The target is a Rid family hydrolase from Alphaproteobacteria.

Target sequence: MTSQLKAIVPAGMEGAGPAYGFAPGRVAGGFLFVAGQIGMDRNGNLGQTVQEQASMALNNLELVLKEAGCTLADVVVLNTFHVGDCTTVNEWFLPLKKDIFPAPYPAWTSMGITSLAIPGVLIEISAIAEMPNMRAG

Starting minibinder sequence: MRKPRTKKEEPLLIAYATLLQQRIEDASGGDESKLTPKQRAVAREFRRLVESGELTYEAARELFRAFRQ

Predicted starting complex, target first:
């Protein structure tokens, strides 16, 4: 059977393609590529603190994963982008991340950056997950 | 005896409380009858601690872990 490359679009994220020219997730080659998620709800409201935004971004990541039939355990690459000096971010983000992503843990890259695309956004999280059929097959 | 929140623990409390609140809302959609009995017990305890001002980082983490099971 021929596999098809499809965009993964959870409910509430339908505007990404028409408005901004990206898919929340794309499946290719047995992997799900999740576009960067931020701490914004479906009404366009940002979390008030970087901690709120981080948790909201992780929740949005999970919505894309679930839409594709994946779980957090399927995430093999995790990239996190933190606005400003990120040298103290891991005092709270690292314990949270370790609790969310089970062993053997994703390959994680973390860096501090000058800004993100939308005013007020303090963190963005992208990921690559392995599709369950890839492991079974 | 409660320990006061430290400067280091407040960010963790905010992060875990936000994550748990979103997981509860995603699972219930505003209707607690859609939660399992275990999930509902967790959601009730979470709300009680938030409303009383007694939620700690450790309680939020334990409630989050209990909810995801």
């Amino acid at each position: 059977m021929t596999s098809q490359l499809k965009a993964i679009v959870p409910a509430g994220m339908e505007g990404a393609g028409p408005a901004y020219g990206f898919a929340p997730g794309r499946v290719a080659g047995g992997f799900l590529f999740v576009a960067g998620q931020i701490g914004m709800d479906r009404n366009g409201n940002l979390g008030q603190t970087v901690q709120e935004q981080a948790s909201m971004a992780l929740n949005n990541l999970e919505l894309v994963l679930k839409e594709a039939g994946c779980t957090l355990a399927d995430v093999v690459v995790l990239n996190t982008f933190h606005v400003g000096d990120c040298t103290t971010v891991n005092e709270w983000f690292l314990p949270l991340k370790k609790d969310i992503f089970p062993a053997p843990y994703p390959a994680w890259t973390s860096m501090g950056i000058t800004s993100l695309a939308i005013p007020g956004v303090l963190i963005e999280i992208s990921a690559i997950a392995e599709m369950p059929n890839m492991r079974a097959g | 005896m409660r320990k006061p929140r430290t400067k280091k623990e407040e960010p963790l409390l905010i992060a875990y409380a936000t994550l748990l609140q979103q997981r509860i809302e995603d699972a219930s959609g505003g209707d607690e009858s859609k939660l399992t009995p275990k999930q509902r017990a967790v959601a009730r305890e979470f709300r009680r601690l938030v409303e009383s001002g007694e939620l700690t980082y450790e309680a939020a983490r334990e409630l989050f872990r209990a909810f995801r099971q």

All structures and outcomes described here are computed predictions, not verified by measurement.

## Step 1: L12A, L19K and F64R

Binder Leu12 rests against target Trp92 and Pro95, Leu19 against target Ser55 and Ile100, and Phe64 against the same isoleucine. Following L12A, L19K and F64R, the target is predicted to be bound far worse than by the starting design, which is retained. No reliable binding mode emerges, plausibly because a hydrophobic patch loses bulk and acquires charge at once.

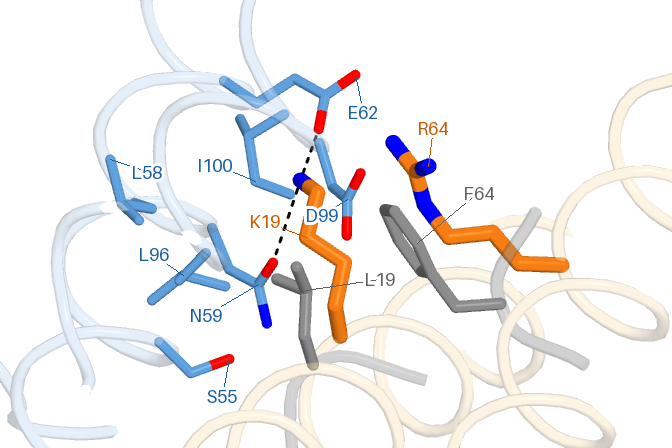
L19K and F64R near target Ser55, Leu96 and Ile100, with old side chains gray, new ones orange and target residues blue. Here and below, any dashes link polar atoms that lie close in one sampled model; the text goes by what most predictions agree on, which may be fewer bonds.

## Step 2: I14M and D26N

Binder Ile14 touches target Gln51, while Asp26 hydrogen-bonds to target Asn59. The I14M/D26N variant is predicted to bind less avidly than the starting design and is set aside. Met14 additionally reaches target Glu52 and Asn26 keeps the hydrogen bond, so the contacts do not explain the decline.

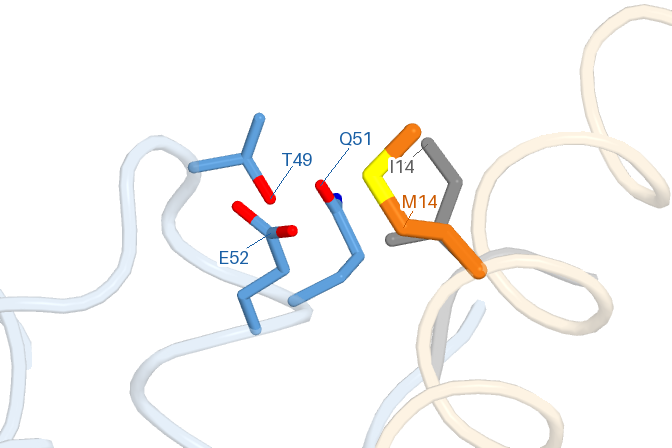
I14M beside target Gln51 and Glu52.

## Step 3: I14N, T18R and R68Y

Binder Ile14 meets target Gln51, Thr18 meets target Glu52 and Ser55, and Arg68 engages the carboxylate and backbone of target Asp99. Modeling suggests that, upon I14N, T18R and R68Y, the binder loses affinity, and the mutations are dropped. Asn14 hydrogen-bonds to target Glu52 and Arg18 lies along target Ser55 and Met56, but Tyr68 finds no lasting partner. Although binder Arg61 now pairs with Asp99, binder Ala15 loses its backbone hydrogen bond to Ser55, suggesting a less well seated first helix.

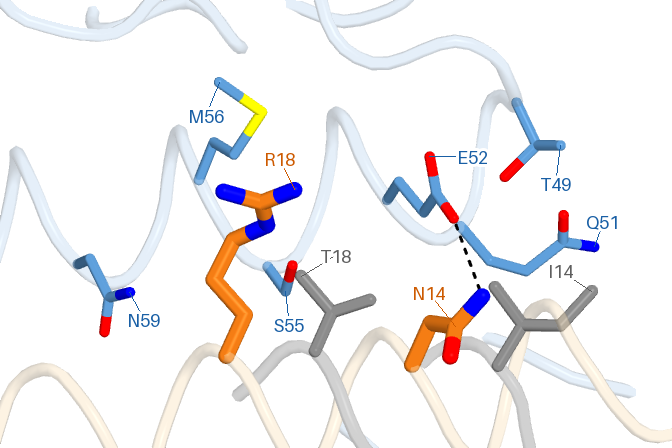
T18R and I14N near target Glu52, Ser55 and Met56.

## Step 4: Q22W and R65Y

Binder Gln22 contacts target Met56 and Asn59, and Arg65 forms a salt bridge with target Asp99. In the Q22W/R65Y variant, predicted recognition is poorer than in the starting design, which stands. Trp22 extends to target Asp41, while Tyr65 hydrogen-bonds to Asp99. Losing the charge at position 65 may be the cost, although binder Arg61 supplies a substitute salt bridge.

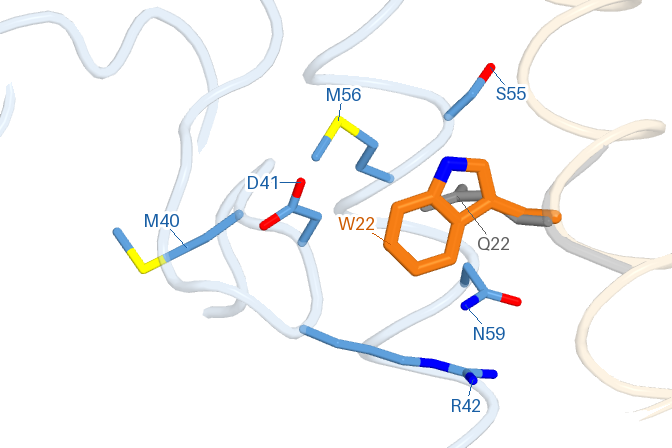
Q22W near target Asp41, Met56 and Asn59.

## Step 5: A15L, L19V and R65H

Binder Ala15 nestles against target Trp92 and Leu96, Leu19 touches target Ser55 and Ile100, and Arg65 pairs with target Asp99. Following A15L, L19V and R65H, binding is expected to be far worse than with the starting design, and none is kept. The binder cannot be placed reliably. Leucine may be too large for the alanine's space, and valine too short to replace Leu19.

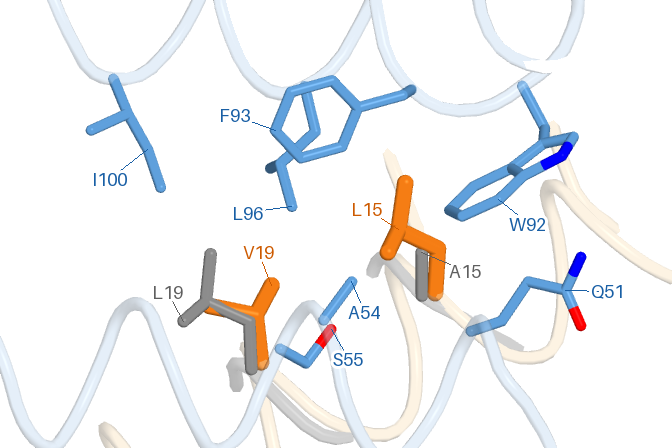
A15L and L19V among target Ser55, Trp92, Leu96 and Ile100.

## Step 6: Y16I and R65H

Binder Tyr16 covers target Leu96 and hydrogen-bonds to target Asp99, the partner of binder Arg65. The Y16I/R65H variant is expected to bind less avidly than the starting design and is discarded. Its placement is uncertain. Both mutations probably weaken the hold on Asp99, since isoleucine lacks the ring and hydroxyl, and histidine is mostly uncharged.

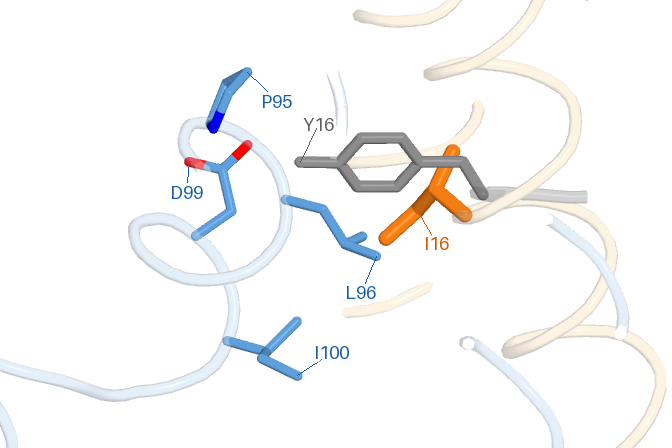
Y16I beside target Leu96 and Asp99.

## Step 7: E10R and D26Q

Binder Glu10 has no persistent target contact, whereas Asp26 hydrogen-bonds to target Asn59. Modeling suggests that, upon E10R and D26Q, the binder gains affinity, making this the best design so far. Arg10 remains unengaged, Gln26 preserves the bond, and binder Leu19 now also touches target Leu96. Removing negative charge may suit this acidic target surface, though neither mutation is tested alone.

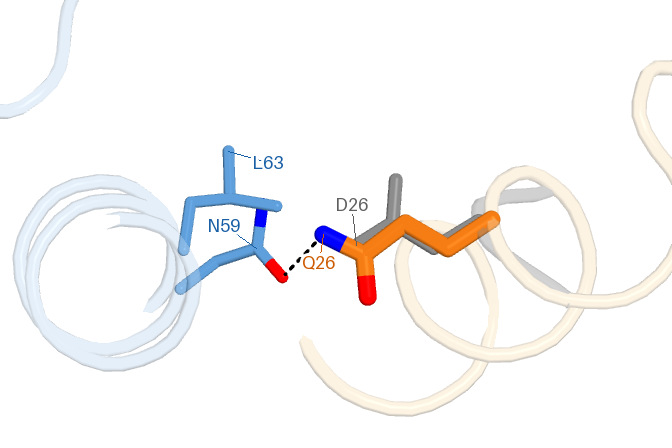
D26Q near target Asn59 and Leu63.

## Step 8: L12Y and T18V

Binder Leu12 sits against target Trp92 and Pro95, and Thr18 against target Glu52 and Ser55. In the L12Y/T18V variant, computed recognition is far poorer than in the best design so far, so both are dropped. No dependable complex forms in the model. Tyrosine may crowd the leucine's site, while valine removes a hydroxyl from polar surroundings.

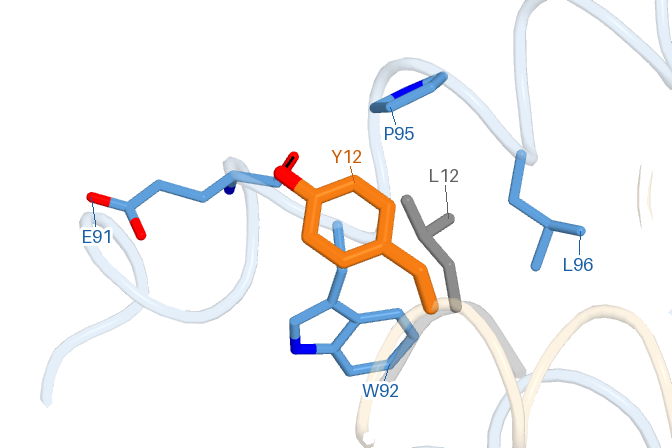
L12Y beside target Trp92 and Pro95.

## Step 9: P11T and Y16E

Binder Pro11 contacts target Gln51 and Trp92, and Tyr16 spans target Leu96 and Asp99. Following P11T and Y16E, the target is predicted to be bound far worse than by the best design so far, which remains unchanged. New contacts cannot be assigned with confidence, but glutamate would plausibly repel Asp99 and leave Leu96 uncovered.

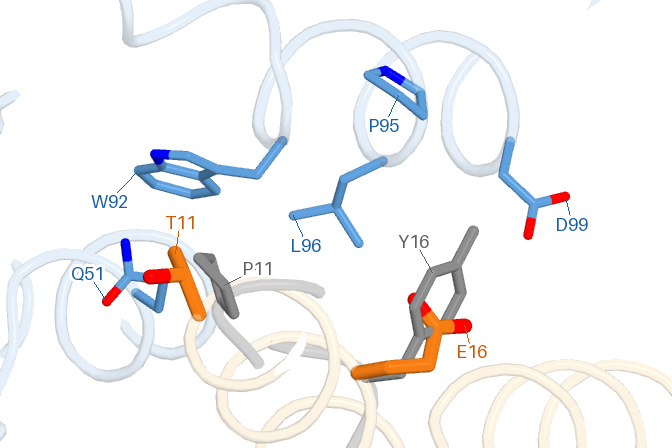
Y16E and P11T, superimposed on the earlier design's pose, near target Gln51, Trp92 and Asp99.

## Step 10: Y16M and F64Y

Binder Tyr16 engages target Leu96 and Asp99, and Phe64 leans on target Ile100. The Y16M/F64Y variant is predicted to bind less avidly than the best design so far and is not kept. Met16 holds Leu96 but releases Asp99, Tyr64 only grazes the target, and binder Gln22 and Gln26 disengage from target Asn59. A flexible methionine may be a poor substitute for a flat ring.

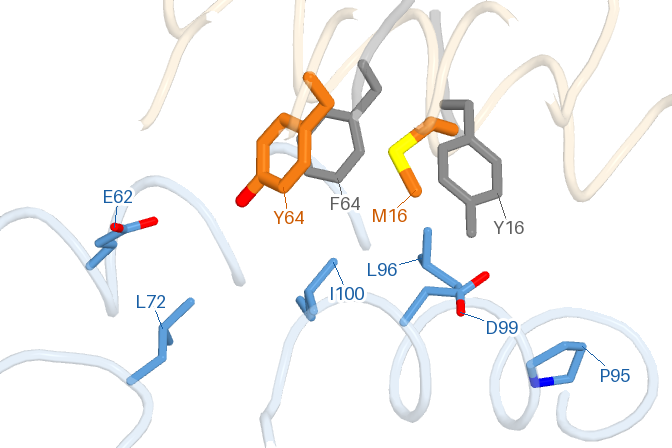
Y16M and F64Y near target Leu96, Asp99 and Ile100.

## Step 11: P11D and Q22V

Binder Pro11 abuts target Gln51 and Trp92, and Gln22 abuts target Met56 and Asn59. Modeling suggests that, upon P11D and Q22V, affinity rises above that of the best design so far, and both are carried forward. Asp11 keeps the proline's contacts and adds a hydrogen bond to Gln51, while Val22 retains only Asn59. Binder Leu19 leaves target Leu96, and binder Phe64 loosens from target Ile100. The new bond may outweigh these losses, but its effect is not isolated.

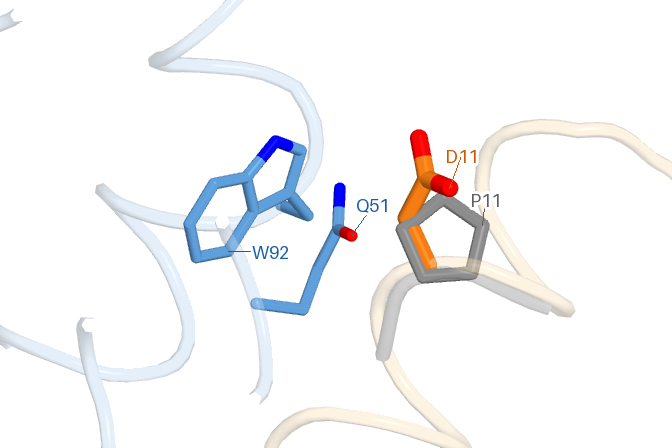
P11D beside target Gln51 and Trp92.

## Step 12: Y16F, R23A and F64M

Binder Tyr16 hydrogen-bonds to target Asp99, Arg23 pairs with target Glu62, and Phe64 now merely brushes the target. In the Y16F/R23A/F64M variant, predicted recognition is about equal to that of the best design so far, which stands. Phe16 still covers target Leu96 and Asp99, Ala23 and Met64 make little or no contact, and binder Arg68 switches from Asp99 to Glu62. The ring at position 16 thus seems more important than its hydroxyl.

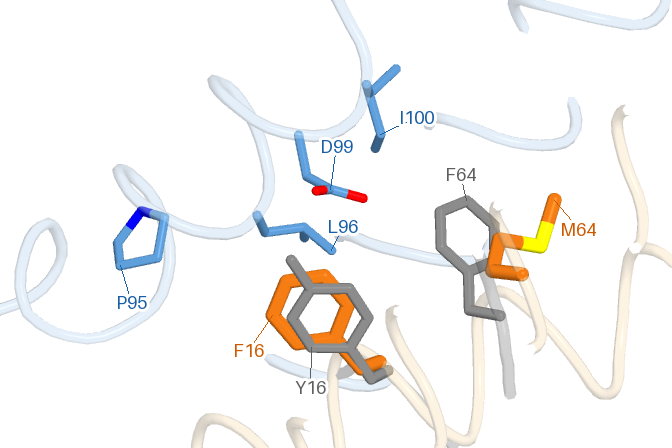
Y16F and F64M near target Leu96, Asp99 and Ile100.

## Step 13: D11S, L12Y and Y16R

Binder Asp11 bonds to target Gln51, Leu12 meets target Trp92 and Pro95, and Tyr16 meets target Leu96 and Asp99. Following D11S, L12Y and Y16R, binding is expected to be far worse than with the best design so far, and all are discarded. No credible arrangement emerges. Any attraction between Arg16 and Asp99 apparently cannot offset the combined changes, including added bulk at position 12 and the lost ring at 16.

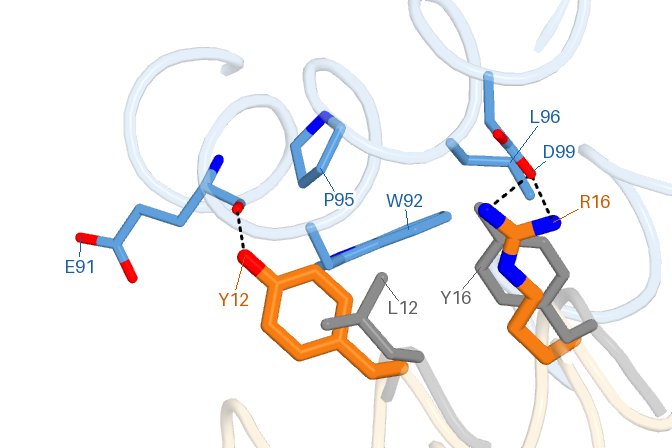
L12Y and Y16R near target Trp92, Pro95 and Asp99.

## Step 14: V22T and F64Y

Binder Val22 touches target Asn59, and Phe64 skims target Asp99 and Ile100. The V22T/F64Y variant is expected to bind about as well as the best design so far and is not adopted. Thr22 keeps the valine's contact and Tyr64 stays peripheral, although binder Gln26 loses its bond to Asn59. Both positions appear to tolerate a hydroxyl.

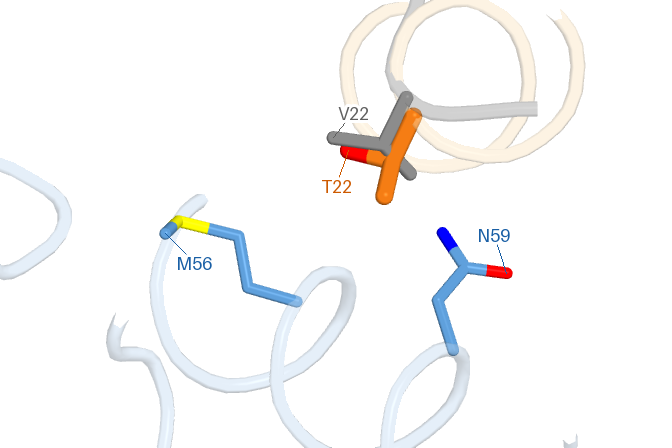
V22T beside target Met56 and Asn59.

## Step 15: K3R, V22Y and Q26S

Binder Lys3 lies in a loop without a steady partner, Val22 touches target Asn59, and Gln26 engages target Asn59 and Leu63. Modeling suggests that, upon K3R, V22Y and Q26S, the binder roughly retains its affinity, leaving the best design so far in place. Tyr22 adds contact with target Met56, whereas Arg3 and Ser26 are unengaged. Gains and losses here and elsewhere may cancel.

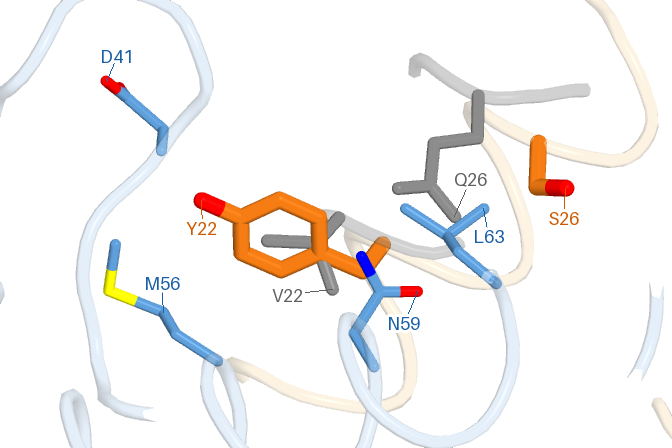
V22Y and Q26S near target Met56, Asn59 and Leu63.

## Step 16: R23N, Q26S and F64Y

Binder Arg23 pairs with target Glu62, Gln26 engages target Asn59 and Leu63, and Phe64 makes only glancing contact. In the R23N/Q26S/F64Y variant, predicted recognition is improved over the best design so far, and all are kept. Asn23 and Ser26 both hydrogen-bond to Asn59, while Tyr64 remains marginal. Binder Arg68 moves from target Asp99 to Glu62, and binder Tyr16 gains a bond to the backbone of target Pro95. Short polar side chains converging on Asn59 may explain the gain.

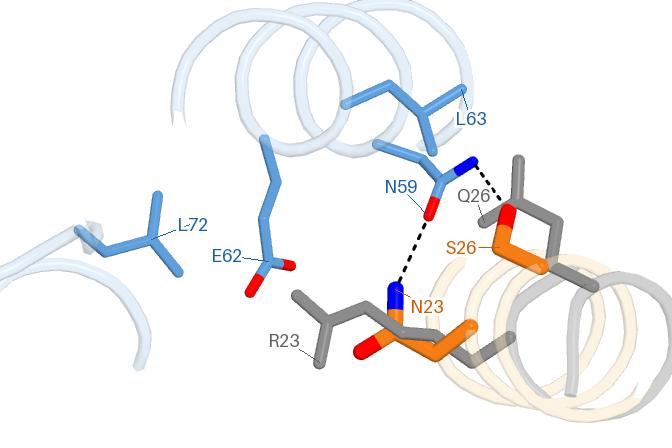
R23N and Q26S near target Asn59, Glu62 and Leu63.

## What the predictions favor

The best design overall carries E10R, P11D, Q22V, R23N, D26S and F64Y, and is predicted to bind far better than the starting design, through a confidently modeled interface.

Final sequence: MRKPRTKKERDLLIAYATLLQVNIESASGGDESKLTPKQRAVAREFRRLVESGELTYEAARELYRAFRQ

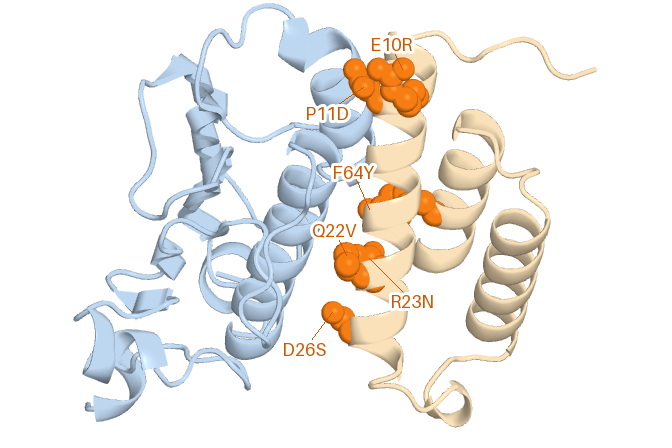
The final complex, with the target pale blue, the binder pale orange and side chains that differ from the start as orange spheres.

The predictions favor a binder whose first helix fits closely against target Trp92, Pro95, Leu96 and Ile100, using leucines at positions 12 and 19, a small alanine at 15 and an aromatic ring at 16. Around this core they favor polar partners: binder Asp11 for target Gln51, Thr18 for target Glu52 and Ser55, and Asn23 and Ser26 for target Asn59. From the third helix, binder Arg65 and Arg68 pair with target Asp99 and Glu62, although Arg68 also lies near the like-charged target Lys66. Binder positions 22 and 64 accept several uncharged side chains.

Because mutations always come in groups, individual effects remain inferences. The predictions nevertheless disfavor charge at binder positions 16 and 19, resizing the side chains at 12, 15 or 19, and giving up the ring at 16 or the arginine at 65.